A protein surface that mixes greasy side chains with charged ones sets a binder two tasks at once: to cover the nonpolar atoms, and to leave any polar group it buries with a partner in place of water. The site considered here, on L-rhamnose mutarotase from Cohnella, is of this kind, and the binder is a helical miniprotein of 75 residues. Nothing here has been measured experimentally; the structures and the effects on binding are all computed predictions.

The target sequence is: MKRHAYRMSVKKGCEEIYIKHHEQVLPGLLQALKESGIRNYSIFMDGTDLFAYMECDDIDGAWAYVRSHPANEEWSILLTPIMALVDSKDVEPRMKPMKEVFRLDDE

The starting binder is: NEEEERIRATASKIVDEIKEKILKKRRAGEEVDDVESFQELLDESRSVAEEKGLPFNELARIAVRELFDFLMELN

Folding the sequences together gives this model.
């Protein structure tokens, strides 16, 4: 299965509420993610920096499916106030793709 | 415009009700779960948007931002 990594950021002072939101993710969003073909989805946090990892063979199709689901719009409404720019050139917060530079072949 | 002002006024009323619940719990020494407050606000925004024929997404965005600002100042 193809691997994908992204970086994101939260605003200073919003680290705890970001964690708390992810303890109670909207059930409709959880279902949409499971149906999208995304697997092994984890988000890691260091201060305000976020790193997402997931596996999916058709990542563009999966995100299109998730973005079309009403629960994703509701989730975006909840999270938008706490998200920060990742790159100084960005005009809005976003998930920025990361390059895979190493994988241990253990399969 | 008139619709935008109506949406903002409606959002503020919804948020005021949630703020009162939060303040009441704090006066009683009870813990407040901020995420539950946001999810209740979202549910109330959906109900009110349907009742009044207002756009849910615009109403909810304003309401969530107002509650967020309140909680950041409070905490």

The site is largely helical. One stretch of the target supplies Ile17, Lys20 and His21, with Cys14 and Gln24 in nearby loops, and another supplies Glu73, Glu74, Ile77, Leu78, Pro81 and Ile82. The binder faces them with its second and third helices. Each step makes one or more substitutions in the working design, the best binder so far, and is judged against it.

We begin with N1G, upon which the complex is predicted to form about as readily as before. Position 1 lies in a loop at the binder's amino terminus, and neither asparagine nor glycine makes lasting contact with the target there. The starting sequence remains the working design.

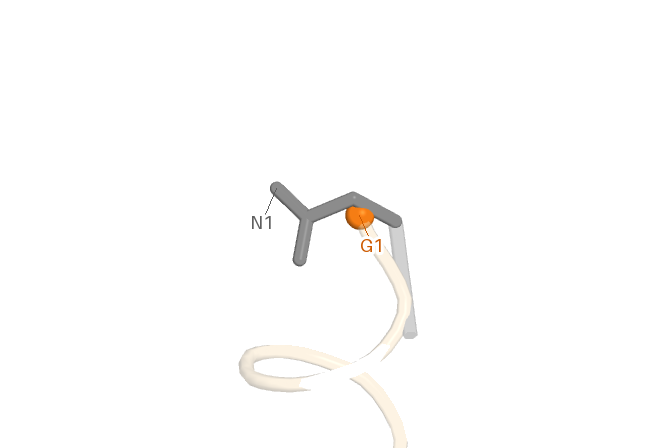
The N1G substitution, with the old side chain in gray and the new in orange; target residues are blue in these close-ups, but none is near enough to appear here. These views use one predicted model apiece and draw its polar contacts as dashes; the text goes by what most predictions agree on, which may be fewer bonds.

The next step combines D33Q, in a loop, with L42F, in the second helix. In silico, affinity declines sharply. The binder's Leu42 rests against the target's Leu78, whereas phenylalanine spreads across Glu74, Ile77 and Leu78. Position 33 merely shifts from grazing the target's Gln24 to grazing Lys20. Meanwhile the binder's Val35 leaves His21, and its Gln39 hydrogen-bonds to Gln24 without the former link to that residue's backbone. This step alone cannot divide the blame, and both substitutions are dropped.

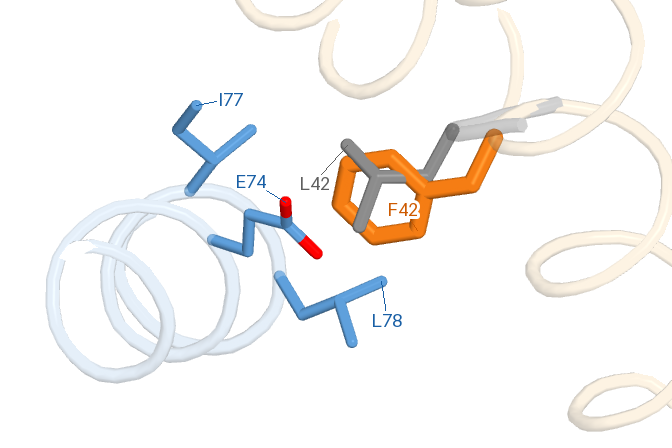
L42F beside the target's Glu74, Ile77 and Leu78.

With F38E and Q39E together, both in the second helix, the binder's modelled hold loosens greatly. Phe38 lies against the target's His21 and Leu78; glutamate hydrogen-bonds to His21 but gives up that packing. Gln39 bonds to the backbone of the target's Gln24, while Glu39 finds no stable partner. A glutamine amide can donate a hydrogen bond and a carboxylate cannot, and charge is costly to bury near leucine, so either change could be responsible. Neither is kept.

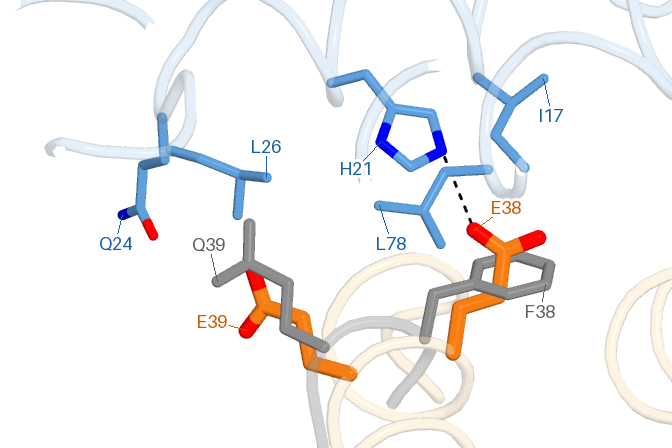
F38E and Q39E with the target's Ile17, His21, Gln24, Leu26 and Leu78.

Versus the working design, F56W, in the third helix, is predicted to be about an equally good binder. Phe56 contacts the target's Glu74, and the larger indole reaches Glu73 and Ile77 as well. The binder's Asn57 gains a hydrogen bond to Glu73, but its Val64 loses touch with Leu78. Gains and losses may simply cancel, and phenylalanine stays.

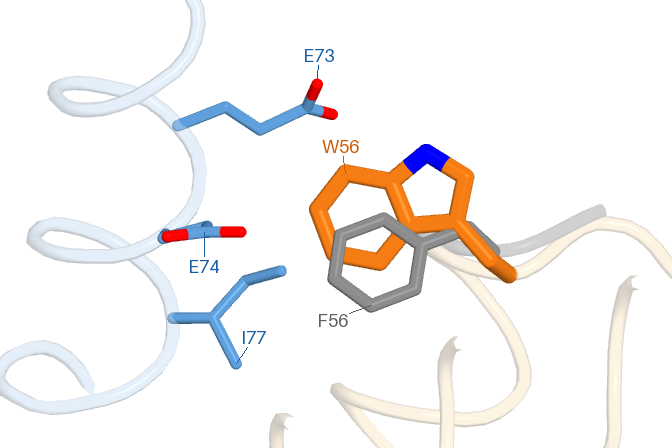
F56W next to the target's Glu73, Glu74 and Ile77.

For binding to the target, L42I is computed to be very harmful. Isoleucine still meets the target's Leu78 and adds Glu74, and Asn57 again bonds to Glu73. However, the binder's Phe38 loses His21, Phe56 loses Glu74, and Gln39 loses its bond to the Gln24 backbone. Isoleucine has the same atoms as leucine but branches next to the main chain, which may alter how the whole helix sits. Leu42 is retained.

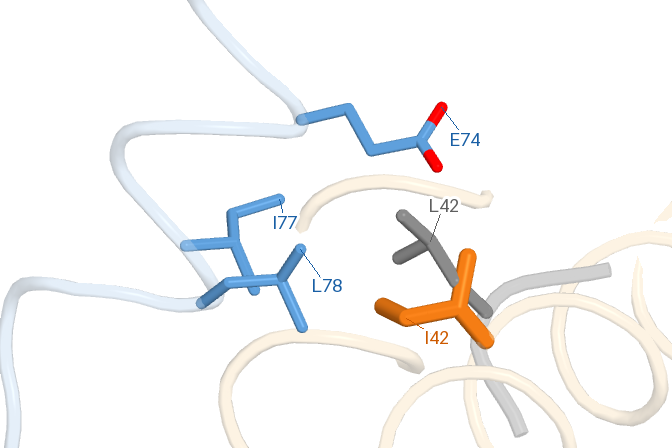
L42I against the target's Glu74, Ile77 and Leu78.

Evaluated by itself, L42F is predicted to bind far more weakly than the working design. The ring again covers the target's Glu74, Ile77 and Leu78, while the binder's Gln39 loses its backbone bond and Ala60 parts from Ile77. Phenylalanine is therefore enough to cause a large loss without D33Q, and it is set aside. Notice that one side chain can touch more of the target while its neighbors touch less.

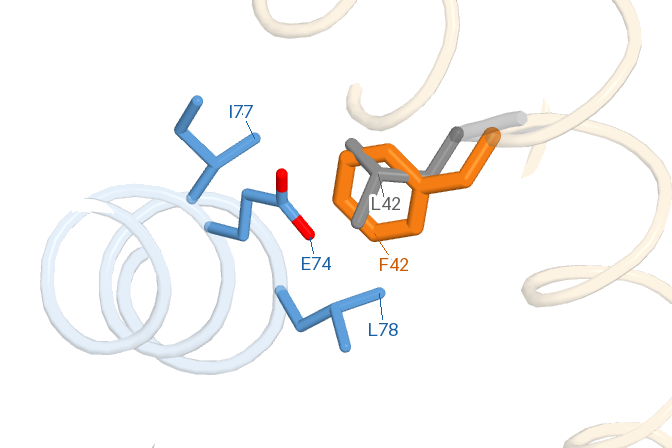
L42F as a single substitution, with the target's Glu74, Ile77 and Leu78.

Upon N57S, in the third helix, the modelled complex forms more readily. Asn57 leans on the target's Glu73 and Ile77 without a hydrogen bond, whereas serine bonds to Glu73. A hydroxyl is a good donor to a carboxylate, and this short side chain probably presents it with little loss of freedom. Ser57 enters the working design.

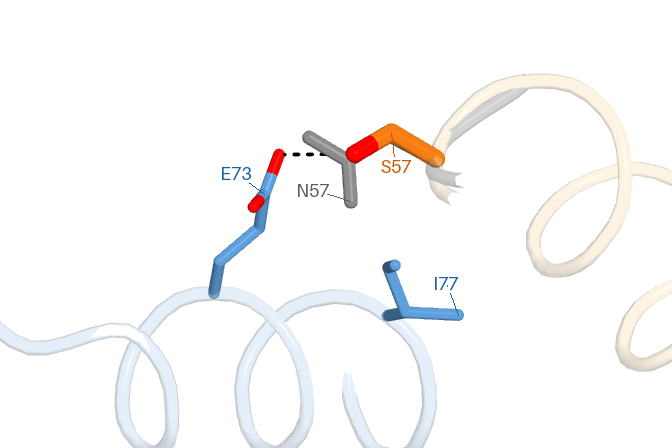
N57S near the target's Glu73 and Ile77.

L41V, in the second helix, and R65Q, in the third, come as a pair, and in silico their affinity improves over the working design. Neither leucine nor valine at 41 holds any contact with the target. Arg65 rests on the target's Pro81 but brings positive charge close to Lys11; neutral glutamine removes that pairing and only brushes Pro81. The binder's Phe56 also gains Ile77. Relief of repulsion is a plausible explanation, although an indirect effect of Val41 cannot be excluded. Both are carried forward.

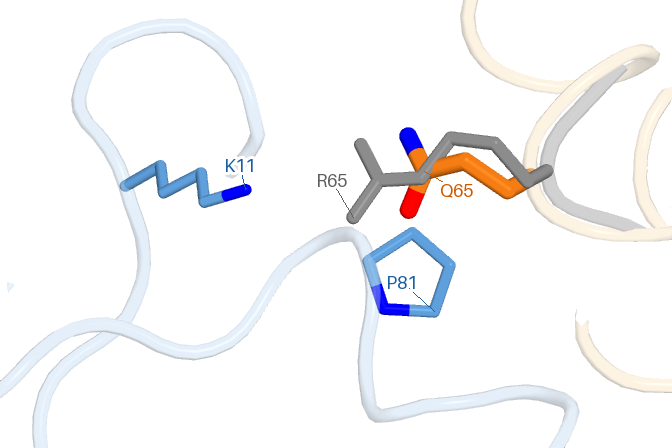
R65Q with the target's Lys11 and Pro81.

With A60R and F68W, both in the third helix, the predicted hold loosens drastically, and the binder can no longer be placed reliably on the target. Ala60 normally sits against the target's Ile77, and Phe68 against Cys14, Pro81 and Ile82. Both replacements add bulk, and arginine also brings charge to a nonpolar contact. There are no trustworthy new contacts to show which matters more, and both are discarded.

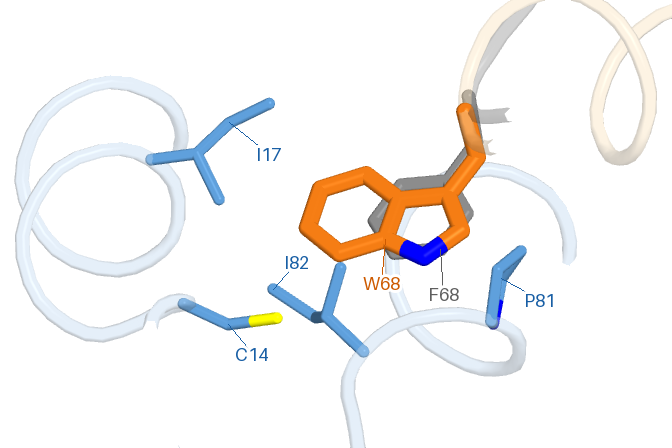
F68W among the target's Cys14, Ile17, Pro81 and Ile82.

Versus the working design, V64K is expected to be a much weaker binder, again with no dependable bound arrangement. Val64, in the third helix, nestles against the target's Ile77 and Leu78. A long, charged side chain here would presumably have to shed its water among hydrocarbons or push the surfaces apart. Valine stays.

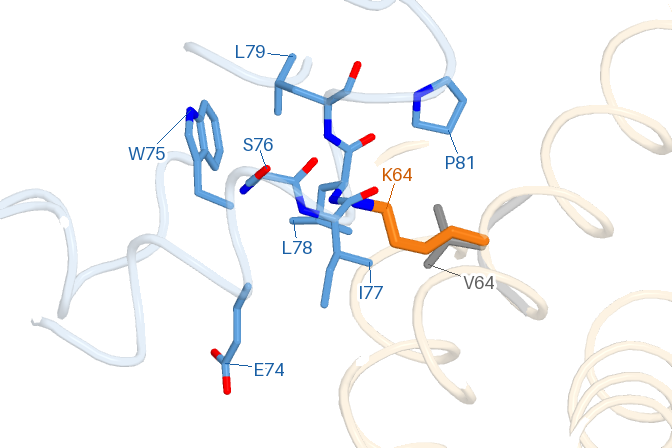
V64K laid onto the earlier design's pose, with the target's Glu74, Trp75, Ser76, Ile77, Leu78, Leu79 and Pro81.

For binding, Q39K is predicted to make little difference. Lysine preserves the hydrogen bond to the backbone of the target's Gln24, although the binder's Asp33, which by now also bonds to Gln24, lets go of it, as does Val35. Lysine and glutamine can both donate, unlike the glutamate tried earlier, which suggests that a donor is what this position needs. Gln39 remains.

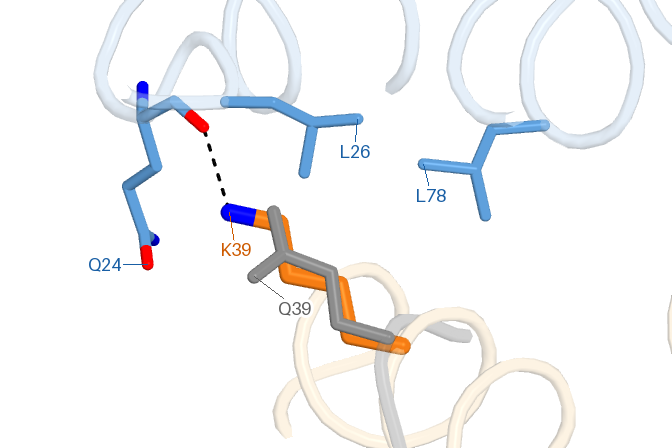
Q39K beside the target's Gln24, Leu26 and Leu78.

When E36D is evaluated, the binder is computed to bind about as strongly as the working design. This second-helix residue only skims the target's Gln24, whether glutamate or aspartate. Shortening a peripheral side chain while keeping its charge evidently changes little, and the substitution is not adopted.

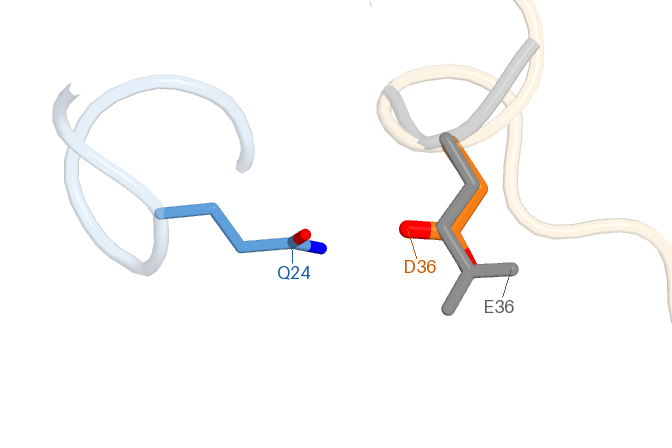
E36D near the target's Gln24.

Upon D33E together with V64S, the complex is predicted to form far less readily. Glu33 gives up the aspartate's hydrogen bond to the target's Gln24 and only grazes Lys20. Ser64 bonds to the backbone of the target's Ile77 but forfeits valine's nonpolar contact with Ile77 and Leu78. The binder's Val35 and Gln39 also lose their contacts with Gln24. The result agrees with V64K in suggesting that position 64 should be nonpolar, though D33E may contribute. Both are dropped.

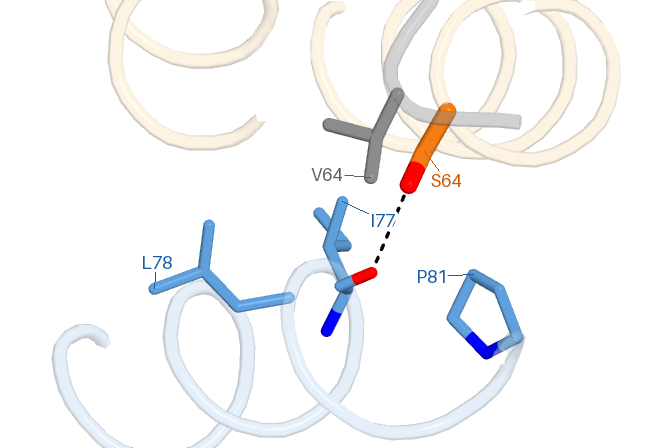
V64S with the target's Ile77, Leu78 and Pro81.

F56W now returns in a design carrying Val41, Ser57 and Gln65, and in silico its affinity declines. Tryptophan covers the target's Glu73, Glu74 and Ile77 as before, but Phe56 now reaches Glu74 and Ile77 itself. The larger ring may have less to offer, yet the contacts do not explain an actual loss. A substitution that is neutral in one background need not be so in another. Phe56 is kept.

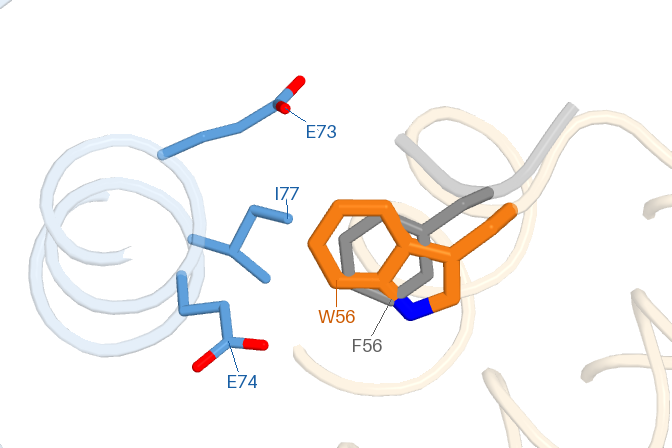
F56W in the updated background, with the target's Glu73, Glu74 and Ile77.

With R46Y and A60E, the modelled hold loosens severely, and no credible docked structure emerges. Arg46, in the second helix, forms a salt bridge with the target's Glu74 that tyrosine cannot make. Glutamate at 60 replaces a methyl group against Ile77 with a negative charge, on a helix of the target that is already acidic. Either could be damaging, and neither is retained.

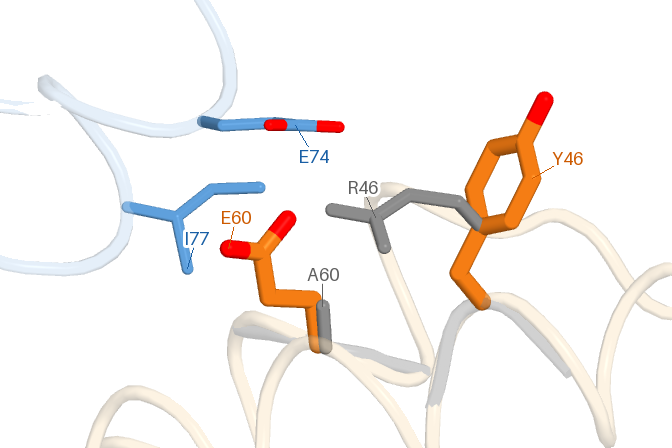
A60E and R46Y laid onto the earlier design's pose, with the target's Glu74 and Ile77.

Versus the present working design, L42I is again predicted to be a far weaker binder. Leucine contacts the target's Glu74 and Leu78, and isoleucine adds Ile77, but the binder's Asp33, Val35 and Gln39 all lose their interactions with Gln24. Every replacement tried at 42 has cost the Gln39 backbone bond, so leucine's shape probably keeps this helix properly seated. Leu42 stays.

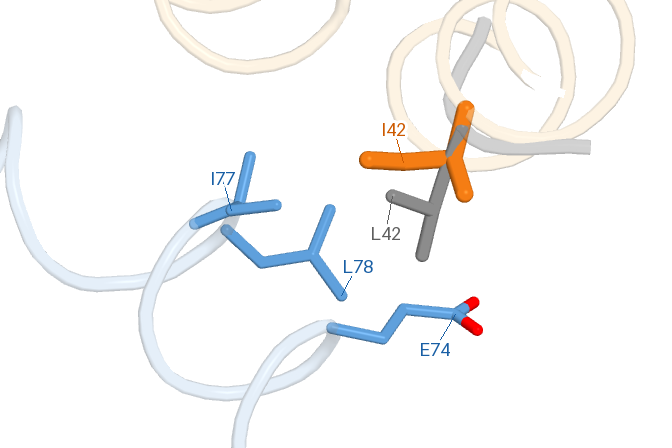
L42I in the updated background, beside the target's Glu74, Ile77 and Leu78.

For binding to the target, F38L is predicted to be beneficial. Phe38 at this stage presses against the target's Ile17 and His21, while leucine makes only light contact with these and Leu78. The gains appear elsewhere: the binder's Gln39 settles on Leu78, Gln65 on Pro81, and Phe68 on Ile17 in exchange for Cys14. A smaller side chain that remains nonpolar, unlike the earlier glutamate, may let its neighbors approach more closely. Leu38 is adopted.

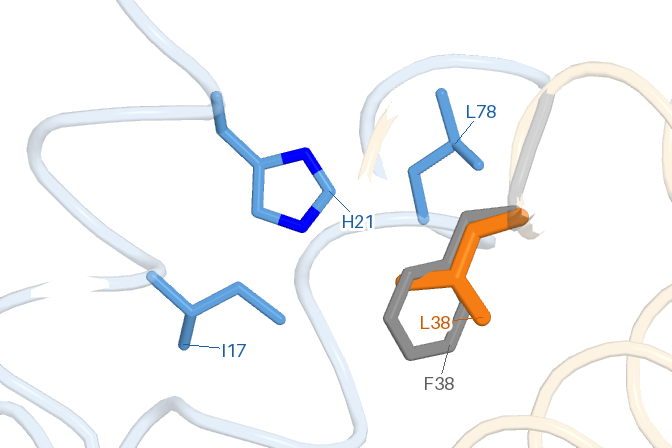
F38L with the target's Ile17, His21 and Leu78.

The best design overall thus carries F38L, L41V, N57S and R65Q. It is predicted to bind far better than the start, and its interface is modelled with confidence.

Its sequence is: NEEEERIRATASKIVDEIKEKILKKRRAGEEVDDVESLQEVLDESRSVAEEKGLPFSELARIAVQELFDFLMELN

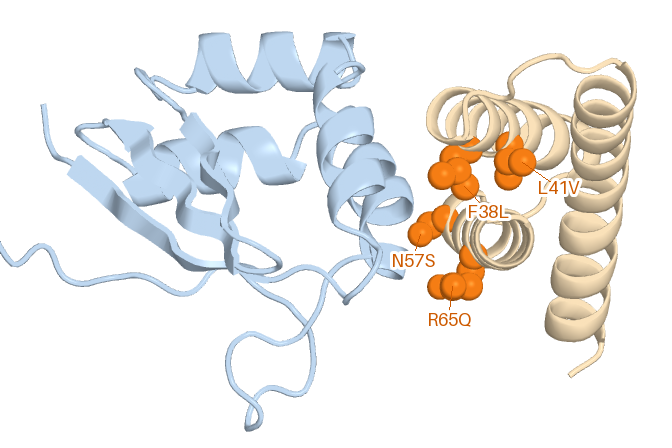
The whole final complex, with the target pale blue, the binder pale orange and the side chains that differ from the start as orange spheres.

For this target, the predictions favor a closely fitted nonpolar center. The binder's Leu42, Phe56, Ala60 and Val64 gather around the target's Ile77, with Leu42 also covering Leu78, while Phe68 meets Ile17, Pro81 and Ile82, and Val35 lies along Lys20, His21 and Gln24. Position 42 prefers leucine to isoleucine or phenylalanine, position 38 prefers leucine to phenylalanine, and tryptophan brings no advantage at 56. Position 64 appears to need a compact nonpolar side chain, and position 60 a small one, although 60 was changed only in combination.

Around that center, the predictions favor matched polar partners: on the binder, a donor at 39 for the Gln24 backbone, serine at 57 for Glu73, arginine at 46 for Glu74, aspartate at 33 for Lys20 and Gln24, and probably a neutral residue at 65 near Lys11. They argue against charge over the target's Ile77 and Leu78, and against any side chain that gains contacts for itself at the expense of its neighbors.